Student: A tryptophan sits in a loop of our target, an ABC transporter related protein from Magnetococcus. How does the minibinder meet it?

The target is: MNHTQTLEIDPQAGLSLSGFILPDGHALALRLAPGTCCAIMGPSGSGKSLLLRAICDLDPHTAQVQWQGAWQQQTPAPQWRSRVAYLPAESAWWHDRVGEHFTDSDAAIPLLQALHLEPACLSWSMHRTSSGERQRMAIARLLARQPQLLLLDEPTANLDATRTQLVEQLFNRYRTHHQTTLLWITHDLAQAKRVATQIIELTPGHGFREVQP

The starting binder is: MRPEEIVKELKPDELREKYGFSDRAIRALAEIAAREEDGEPLGEDVIEYASLRAGIQAKVVYKIYKKLEEEDPALANAFLYNLIRKGKEALR

Predicted complex (target, then binder):
């Protein structure tokens, strides 16, 4: 029978990942300082989403993953999920009302407002929401849980330029204010240069390389 | 316990016959059980987590969970909880 073990956290340590096997068979290693953003680019099927799923402990994997000095495999899954949050390309909704998906609606209100959503949206039926509204609501829901490491799978892909700017500004303010660490999948090089201090490009057949932002 | 082993313990033929659950739904329940064992409370993030891991919509995962809870909550809770608690000790 497993028992929960509380591991000491080193806030000065960031993400350390090694031994993640990309679809082309190459191993990937990544180190990310706390409070920084790394963009991940590459064609479909290169392993971008698989990497994020491994880091948030969704899929079985053989990589060595450490966050703030704590090993993923030594951390109970609920504790890992509270620290490491994943925004998938298509967000999940299972209740009839928007607000039922938020653990802390008071924490969500300023995030929703920053994304140009009225707090009254928490009372809306999901049937009346647009995809762009759901994306911004999903971002607010994610941030309201106060994660330490954010894994973002094309978070603005279906947003217009104005809403994309709101999302980029919110993540930047959140990152700098809370010293939150981001991995950001995007196909848009201009966006990668705006949001990240480190860019990694996955090239099938050639593994990965760091690209100057 | 791996989700494939948990699926076998859930007796999928019985779940399909008694409750009409699909194989994907049974897999989603097994993945929840594999990660939430040893008395950890099930939060609503488990619905999204299971959906992502099993590759089925969160609304479907939620509907199945609600159906089981509403139709036979004591048996459903005892079966799933017992599988979670006993998965590493082997079921008898």
């Amino acid at each position: 029978m497993n028992h929960t073990q509380t591991l000491e956290i080193d806030p000065q340590a960031g993400l350390s990942l090694s031994g993640f096997i990309l679809p082309d068979g190459h191993a990937l290693a990544l180190r990310l300082a706390p409070g920084t953003c790394c963009a991940i680019m590459g064609p479909s099927g290169s392993g971008k989403s698989l990497l994020l799923r491994a880091i948030c402990d969704l899929d079985p994997h053989t990589a060595q993953v450490q966050w703030q000095g704590a090993w993923q495999q030594q951390t109970p899954a609920p504790q890992w999920r509270s620290r490491v949050a994943y925004l998938p390309a298509e967000s999940a909704w299972w209740h009839d009302r928007v607000g039922e998906h938020f653990t802390d609606s008071d924490a969500a209100i300023p995030l929703l407002q920053a994304l140009h959503l009225e707090p009254a949206c928490l009372s809306w039926s999901m049937h009346r929401t647009s995809s762009g509204e759901r994306q911004r609501m999903a971002i607010a829901r994610l941030l309201a849980r106060q994660p330490q490491l954010l894994l973002l799978d094309e978070p603005t892909a279906n947003l217009d330029a104005t809403r994309t700017q709101l999302v980029e500004q919110l993540f930047n303010r959140y990152r700098t204010h809370h010293q939150t660490t981001l991995l950001w999948i995007t196909h848009d090089l201009a966006q990668a240069k705006r949001v990240a201090t480190q860019i990694i490009e996955l090239t099938p057949g050639h593994g990965f390389r760091e690209v100057q932002p | 316990m791996r989700p494939e082993e948990i699926v076998k313990e859930l007796k999928p033929d019985e779940l399909r016959e008694k409750y009409g659950f699909s194989d994907r739904a049974i897999r989603a329940l097994a993945e929840i059980a594999a990660r939430e064992e040893d008395g950890e409370p099930l939060g609503e993030d488990v619905i999204e987590y299971a959906s992502l891991r099993a590759g089925i919509q969160a609304k479907v995962v939620y509907k199945i969970y609600k159906k089981l809870e509403e139709e036979d909550p004591a048996l459903a809770n005892a079966f799933l909880y017992n599988l979670i608690r006993k998965g590493k000790e082997a079921l008898r």

Tutor: That is target W94, contacted by I47, E48, A58, K59 and Y62 from binder helices 3 and 4. Helix 3 also reaches target L58, R81, Y86 and P88. All structures and binding effects here are computed, and none is measured.

Student: Round one makes binder substitutions E40L and L52I. Loop residue E40 touches target P78, while L52 in helix 3 touches target L58, Y86 and P88 and hydrogen-bonds through its backbone to target R53. What happens?

Tutor: Predicted affinity is essentially unchanged, so the starting design remains the template, our best so far. L40 still meets P78, and I52 keeps only Y86 and P88. New hydrogen bonds from binder E48 and Y49 to the target backbone may offset the losses.

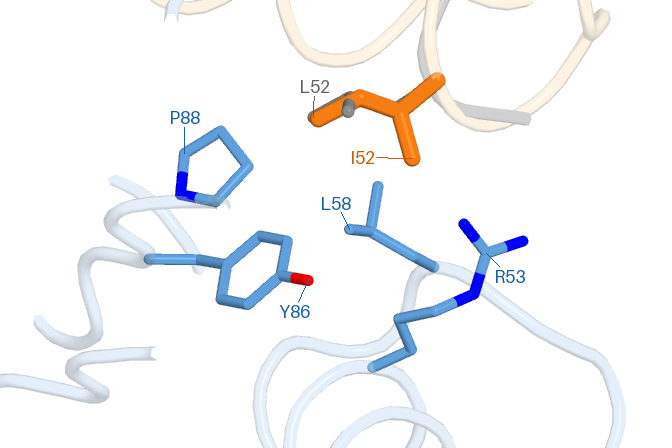
Binder L52I beside target R53, L58, Y86 and P88, with the old side chain gray, the new one orange and target residues blue. The close-ups each come from a single predicted structure, whose polar contacts are dashed; some don't hold up in repeat predictions, and the text doesn't count them.

Student: Round two pairs L52I with Y62F. In helix 4, Y62 lies against target W94 and H95.

Tutor: The calculation favors this pair, and both enter the template. F62 keeps both partners, suggesting the hydroxyl is dispensable. I52 touches target L58, Y86 and P88, and the E48 and Y49 hydrogen bonds appear again. Neither substitution is tested alone, so they share the credit.

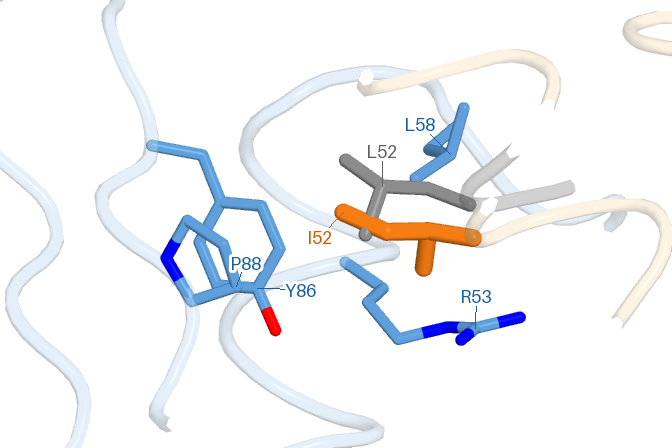
Binder L52I near target R53, L58, Y86 and P88.

Student: What about D45F and K59G in round three? D45 now only grazes target T103 and R145, and K59 rests on target W94.

Tutor: The prediction hardly moves, and the template stays. F45 lies against target R81 and R145, while G59 only brushes target W93 and W94. A gain and a loss in packing may cancel.

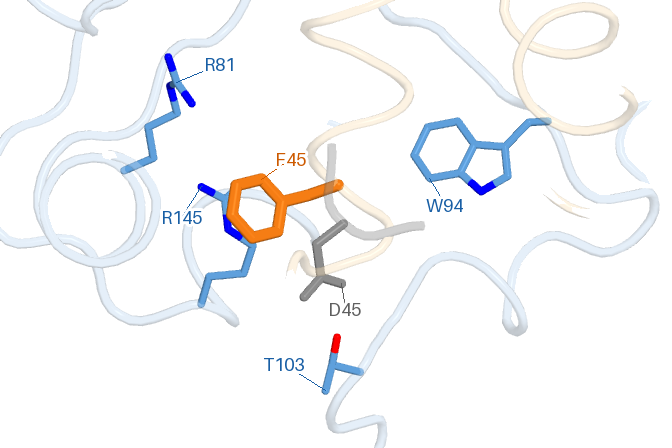
Binder D45F with target R81, W94, T103 and R145.

Student: Round four tries I47W and F62I. Both old residues touch target W94, and F62 also meets target H95.

Tutor: Predicted affinity decreases sharply, and the binder cannot be placed reliably. Tryptophan may crowd W94, or isoleucine may be a poor replacement for a flat ring.

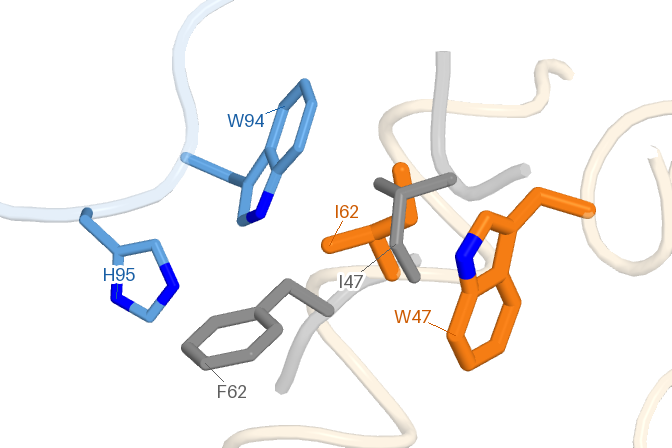
Binder F62I and I47W by target W94 and H95, with the variant laid onto the earlier design's pose.

Student: Round five brings E44Y and E48Y. E44 hydrogen-bonds to target H95. E48 touches target P88 and A92, hydrogen-bonds to the A92 backbone and forms a salt bridge with target R141.

Tutor: These are strongly disfavored by the calculation, which finds no dependable binding arrangement. Tyrosine is bulky and uncharged, so losing the charge pair with R141 is one plausible cause.

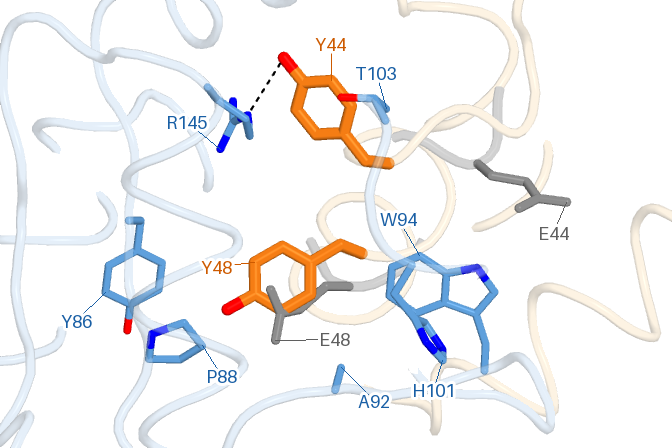
Binder E48Y and E44Y amid target Y86, P88, A92, W94 and R145.

Student: Round six is R53Y with I84T. Binder R53 touches target L58, hydrogen-bonds to its backbone and pairs with target D59. I84, in helix 5, scarcely reaches target L58 and R81.

Tutor: There is a large decrease in predicted affinity, and the binder's position becomes uncertain. Tyrosine cannot supply arginine's positive charge to D59, though threonine might also disturb the binder's own packing.

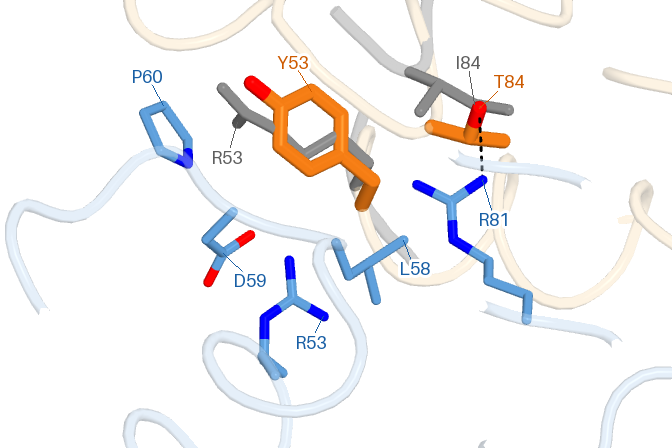
Binder R53Y and I84T with target R53, L58, D59, P60 and R81.

Student: Round seven revisits two isoleucines with I47Y and I84Y, one against target W94 and one at the fringe.

Tutor: The calculation heavily disfavors them. Y47 still meets W94, Y84 has no lasting target contact, and binder Y49 loses its packing against target Y86. New salt bridges elsewhere evidently do not compensate. The larger rings may distort the fit.

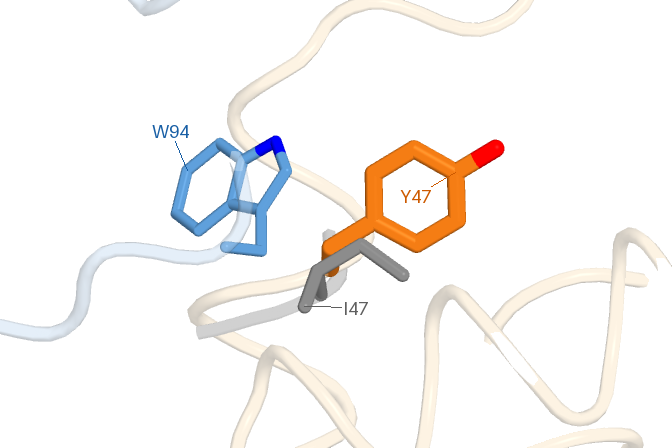
Binder I47Y next to target W94.

Student: How do Y49A and A58R fare in round eight? Y49 lies against target R81 and Y86 and hydrogen-bonds to the Y86 backbone. A58 touches target W94.

Tutor: Predicted affinity decreases steeply, leaving no trustworthy model of the complex. Alanine removes both ring and hydroxyl, while arginine may be too large beside W94. Either could be responsible.

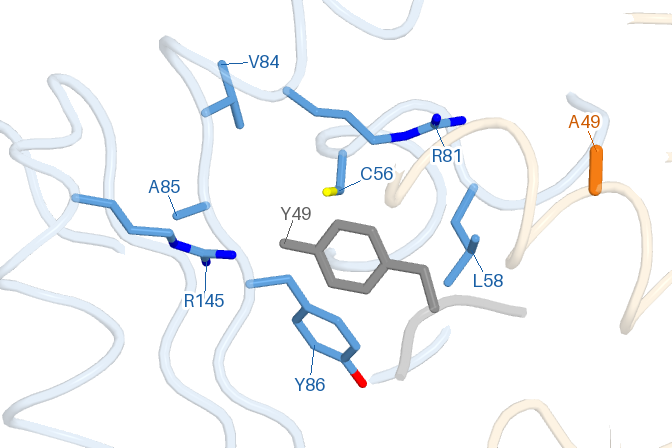
Binder Y49A near target C56, L58, R81 and Y86, with the variant laid onto the earlier design's pose.

Student: Round nine combines I52D and K59S. I52 sits among target L58, Y86 and P88, and K59 leans on target W94.

Tutor: This variant is strongly disfavored by the calculation, so the round two template stands. Its placement is unresolved, but burying a charge in that nonpolar patch is probably costly. Position 59 seems the lesser suspect, since round three tolerates glycine there alongside D45F.

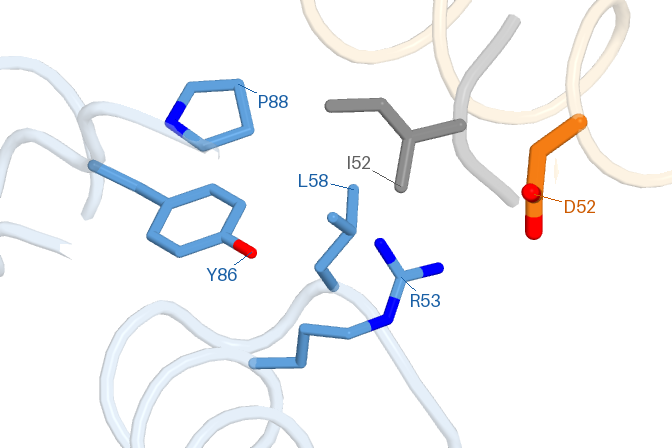
Binder I52D facing target R53, L58, Y86 and P88.

Student: Round ten makes P12A in helix 1 and A25Q in helix 2. Neither old residue touches the target consistently.

Tutor: Predicted affinity increases, and both join the template. Neither new residue makes steady contact, but the pose shifts. Binder R35 gains hydrogen bonds to target L58 and R81, and binder E37 meets target P78, while binder E44, Y49 and R53 lose hydrogen bonds. These contacts do not clearly explain the gain.

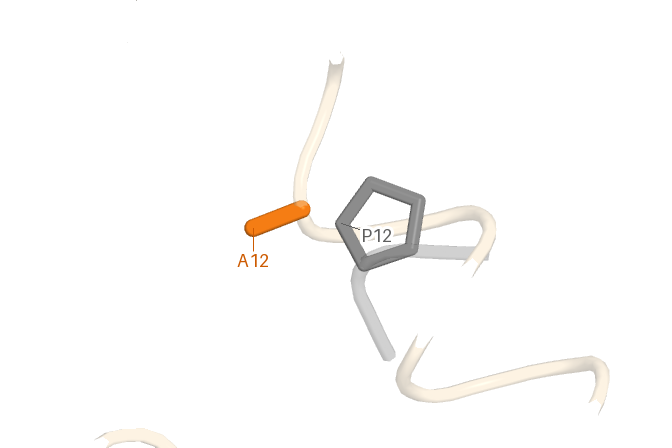
Binder P12A, with the old binder laid onto the new pose and no target residue close enough to draw.

Student: Round eleven tests V46K and E48D. V46 touches target R81, and E48 still engages target P88, A92 and R141.

Tutor: The calculation disfavors them by a wide margin and settles on no reliable pose. Aspartate keeps the charge but may be too short to reach both A92 and R141, and lysine may be repelled by R81.

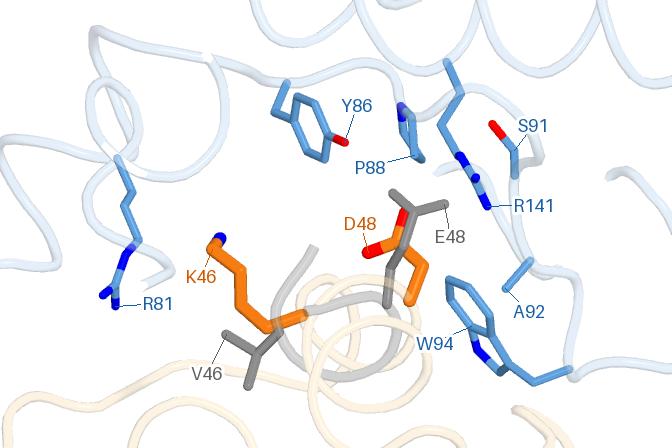
Binder E48D and V46K with target R81, P88, A92, W94 and R141.

Student: And E37Q with I52W in round twelve? Loop residue E37 touches target P78, and I52 currently meets target L58 and P88.

Tutor: Predicted affinity decreases greatly, with no clear placement for the binder. Tryptophan may overfill a space that accepts leucine or isoleucine, though E37Q could contribute.

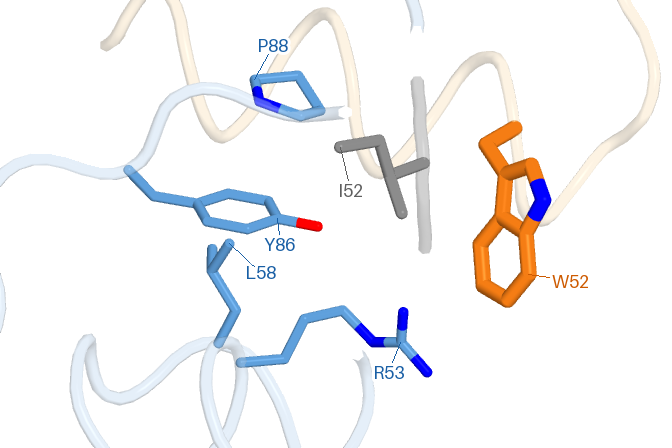
Binder I52W beside target R53, L58, Y86 and P88.

Student: Round thirteen introduces K11F and D45E. K11, in helix 1, has no stable target contact. In this template, D45 forms salt bridges with target R81 and R145.

Tutor: The pair is favored by the calculation and carried forward. F11 has no steady target partner, and E45 only skims target W94 and R145. The pose shifts again: binder L42 meets target P78, binder E44 regains its hydrogen bond to target H95, and the contacts gained in round ten disappear. The benefit may be indirect, since neither new side chain's contacts explain it.

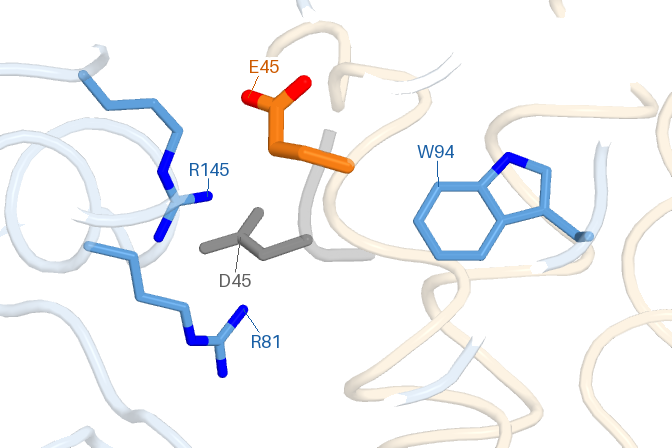
Binder D45E near target R81, W94 and R145.

Student: Round fourteen has E40G and E45I. E40 now rests against target P76, and E45 has just those glancing contacts.

Tutor: A large decrease in predicted affinity follows. I45 touches target R145, but G40 loses steady contact, and binder E44, Y49 and I52 each lose some packing. Glycine may loosen the loop, or branched isoleucine may unsettle helix 3.

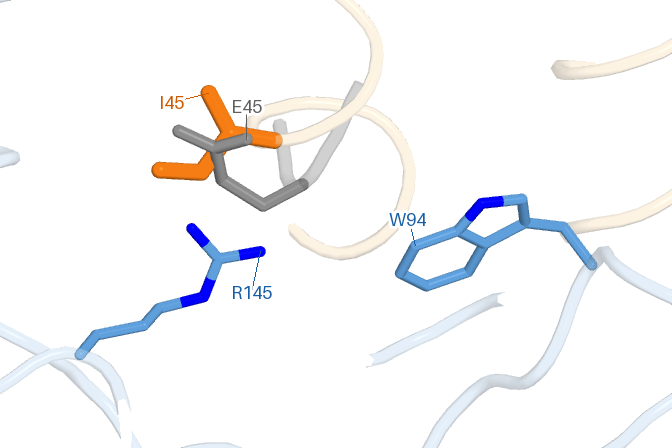
Binder E45I by target W94 and R145.

Student: Round fifteen reverses charges with E40R and E44K. E40 touches target P76, while E44 lies against target W94 and H95 and hydrogen-bonds to both.

Tutor: The calculation strongly disfavors the reversal. R40 merely brushes target P76 and A77, K44 has no lasting contact, and binder L42, I52 and R53 lose packing. Lysine's side chain cannot accept hydrogen bonds as glutamate's does, which may explain part of the loss.

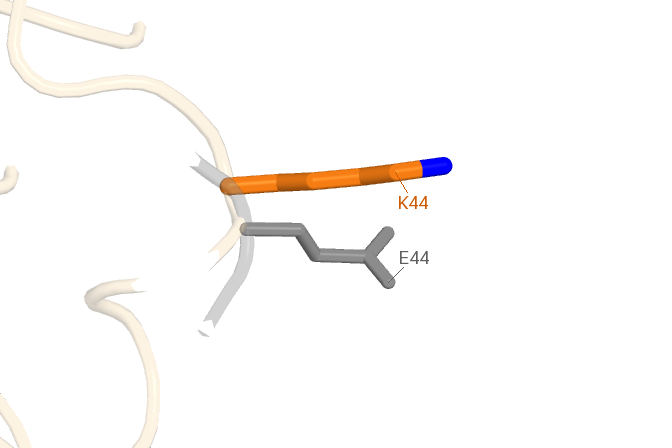
Binder E44K, with the old binder laid onto the new pose and no target residue near enough to draw.

Student: Which design is best overall?

Tutor: The round thirteen template, carrying K11F, P12A, A25Q, D45E, L52I and Y62F. The calculation favors it far above the start and models its interface with confidence.

Its sequence is: MRPEEIVKELFADELREKYGFSDRQIRALAEIAAREEDGEPLGEEVIEYASIRAGIQAKVVFKIYKKLEEEDPALANAFLYNLIRKGKEALR

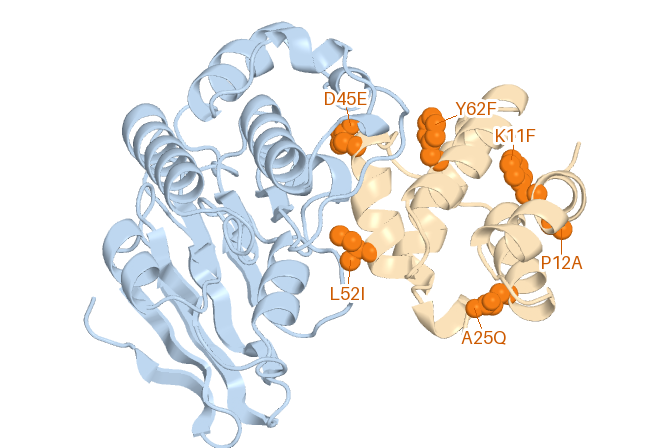
The whole final complex, with the target pale blue, the binder pale orange and side chains that differ from the start as orange spheres.

Student: What does this target want from a binder?

Tutor: The predictions favor close packing around target W94, from a compact I47, a small A58, the long chain of K59 and an aromatic F62. They favor a medium nonpolar side chain at binder position 52 and tyrosine at 49, against target L58 and Y86. Polar contacts complete the interface: binder E44 with target W94 and H95, binder E48 with target A92 and R141, and binder R53 with target L58 and D59.

Because substitutions come in pairs, the cautions are inferences. On the binder, the predictions argue against large rings at 47, charge or great bulk at 52, shrinking 49, enlarging 58, removing the ring at 62, and replacing E44, E48 or R53.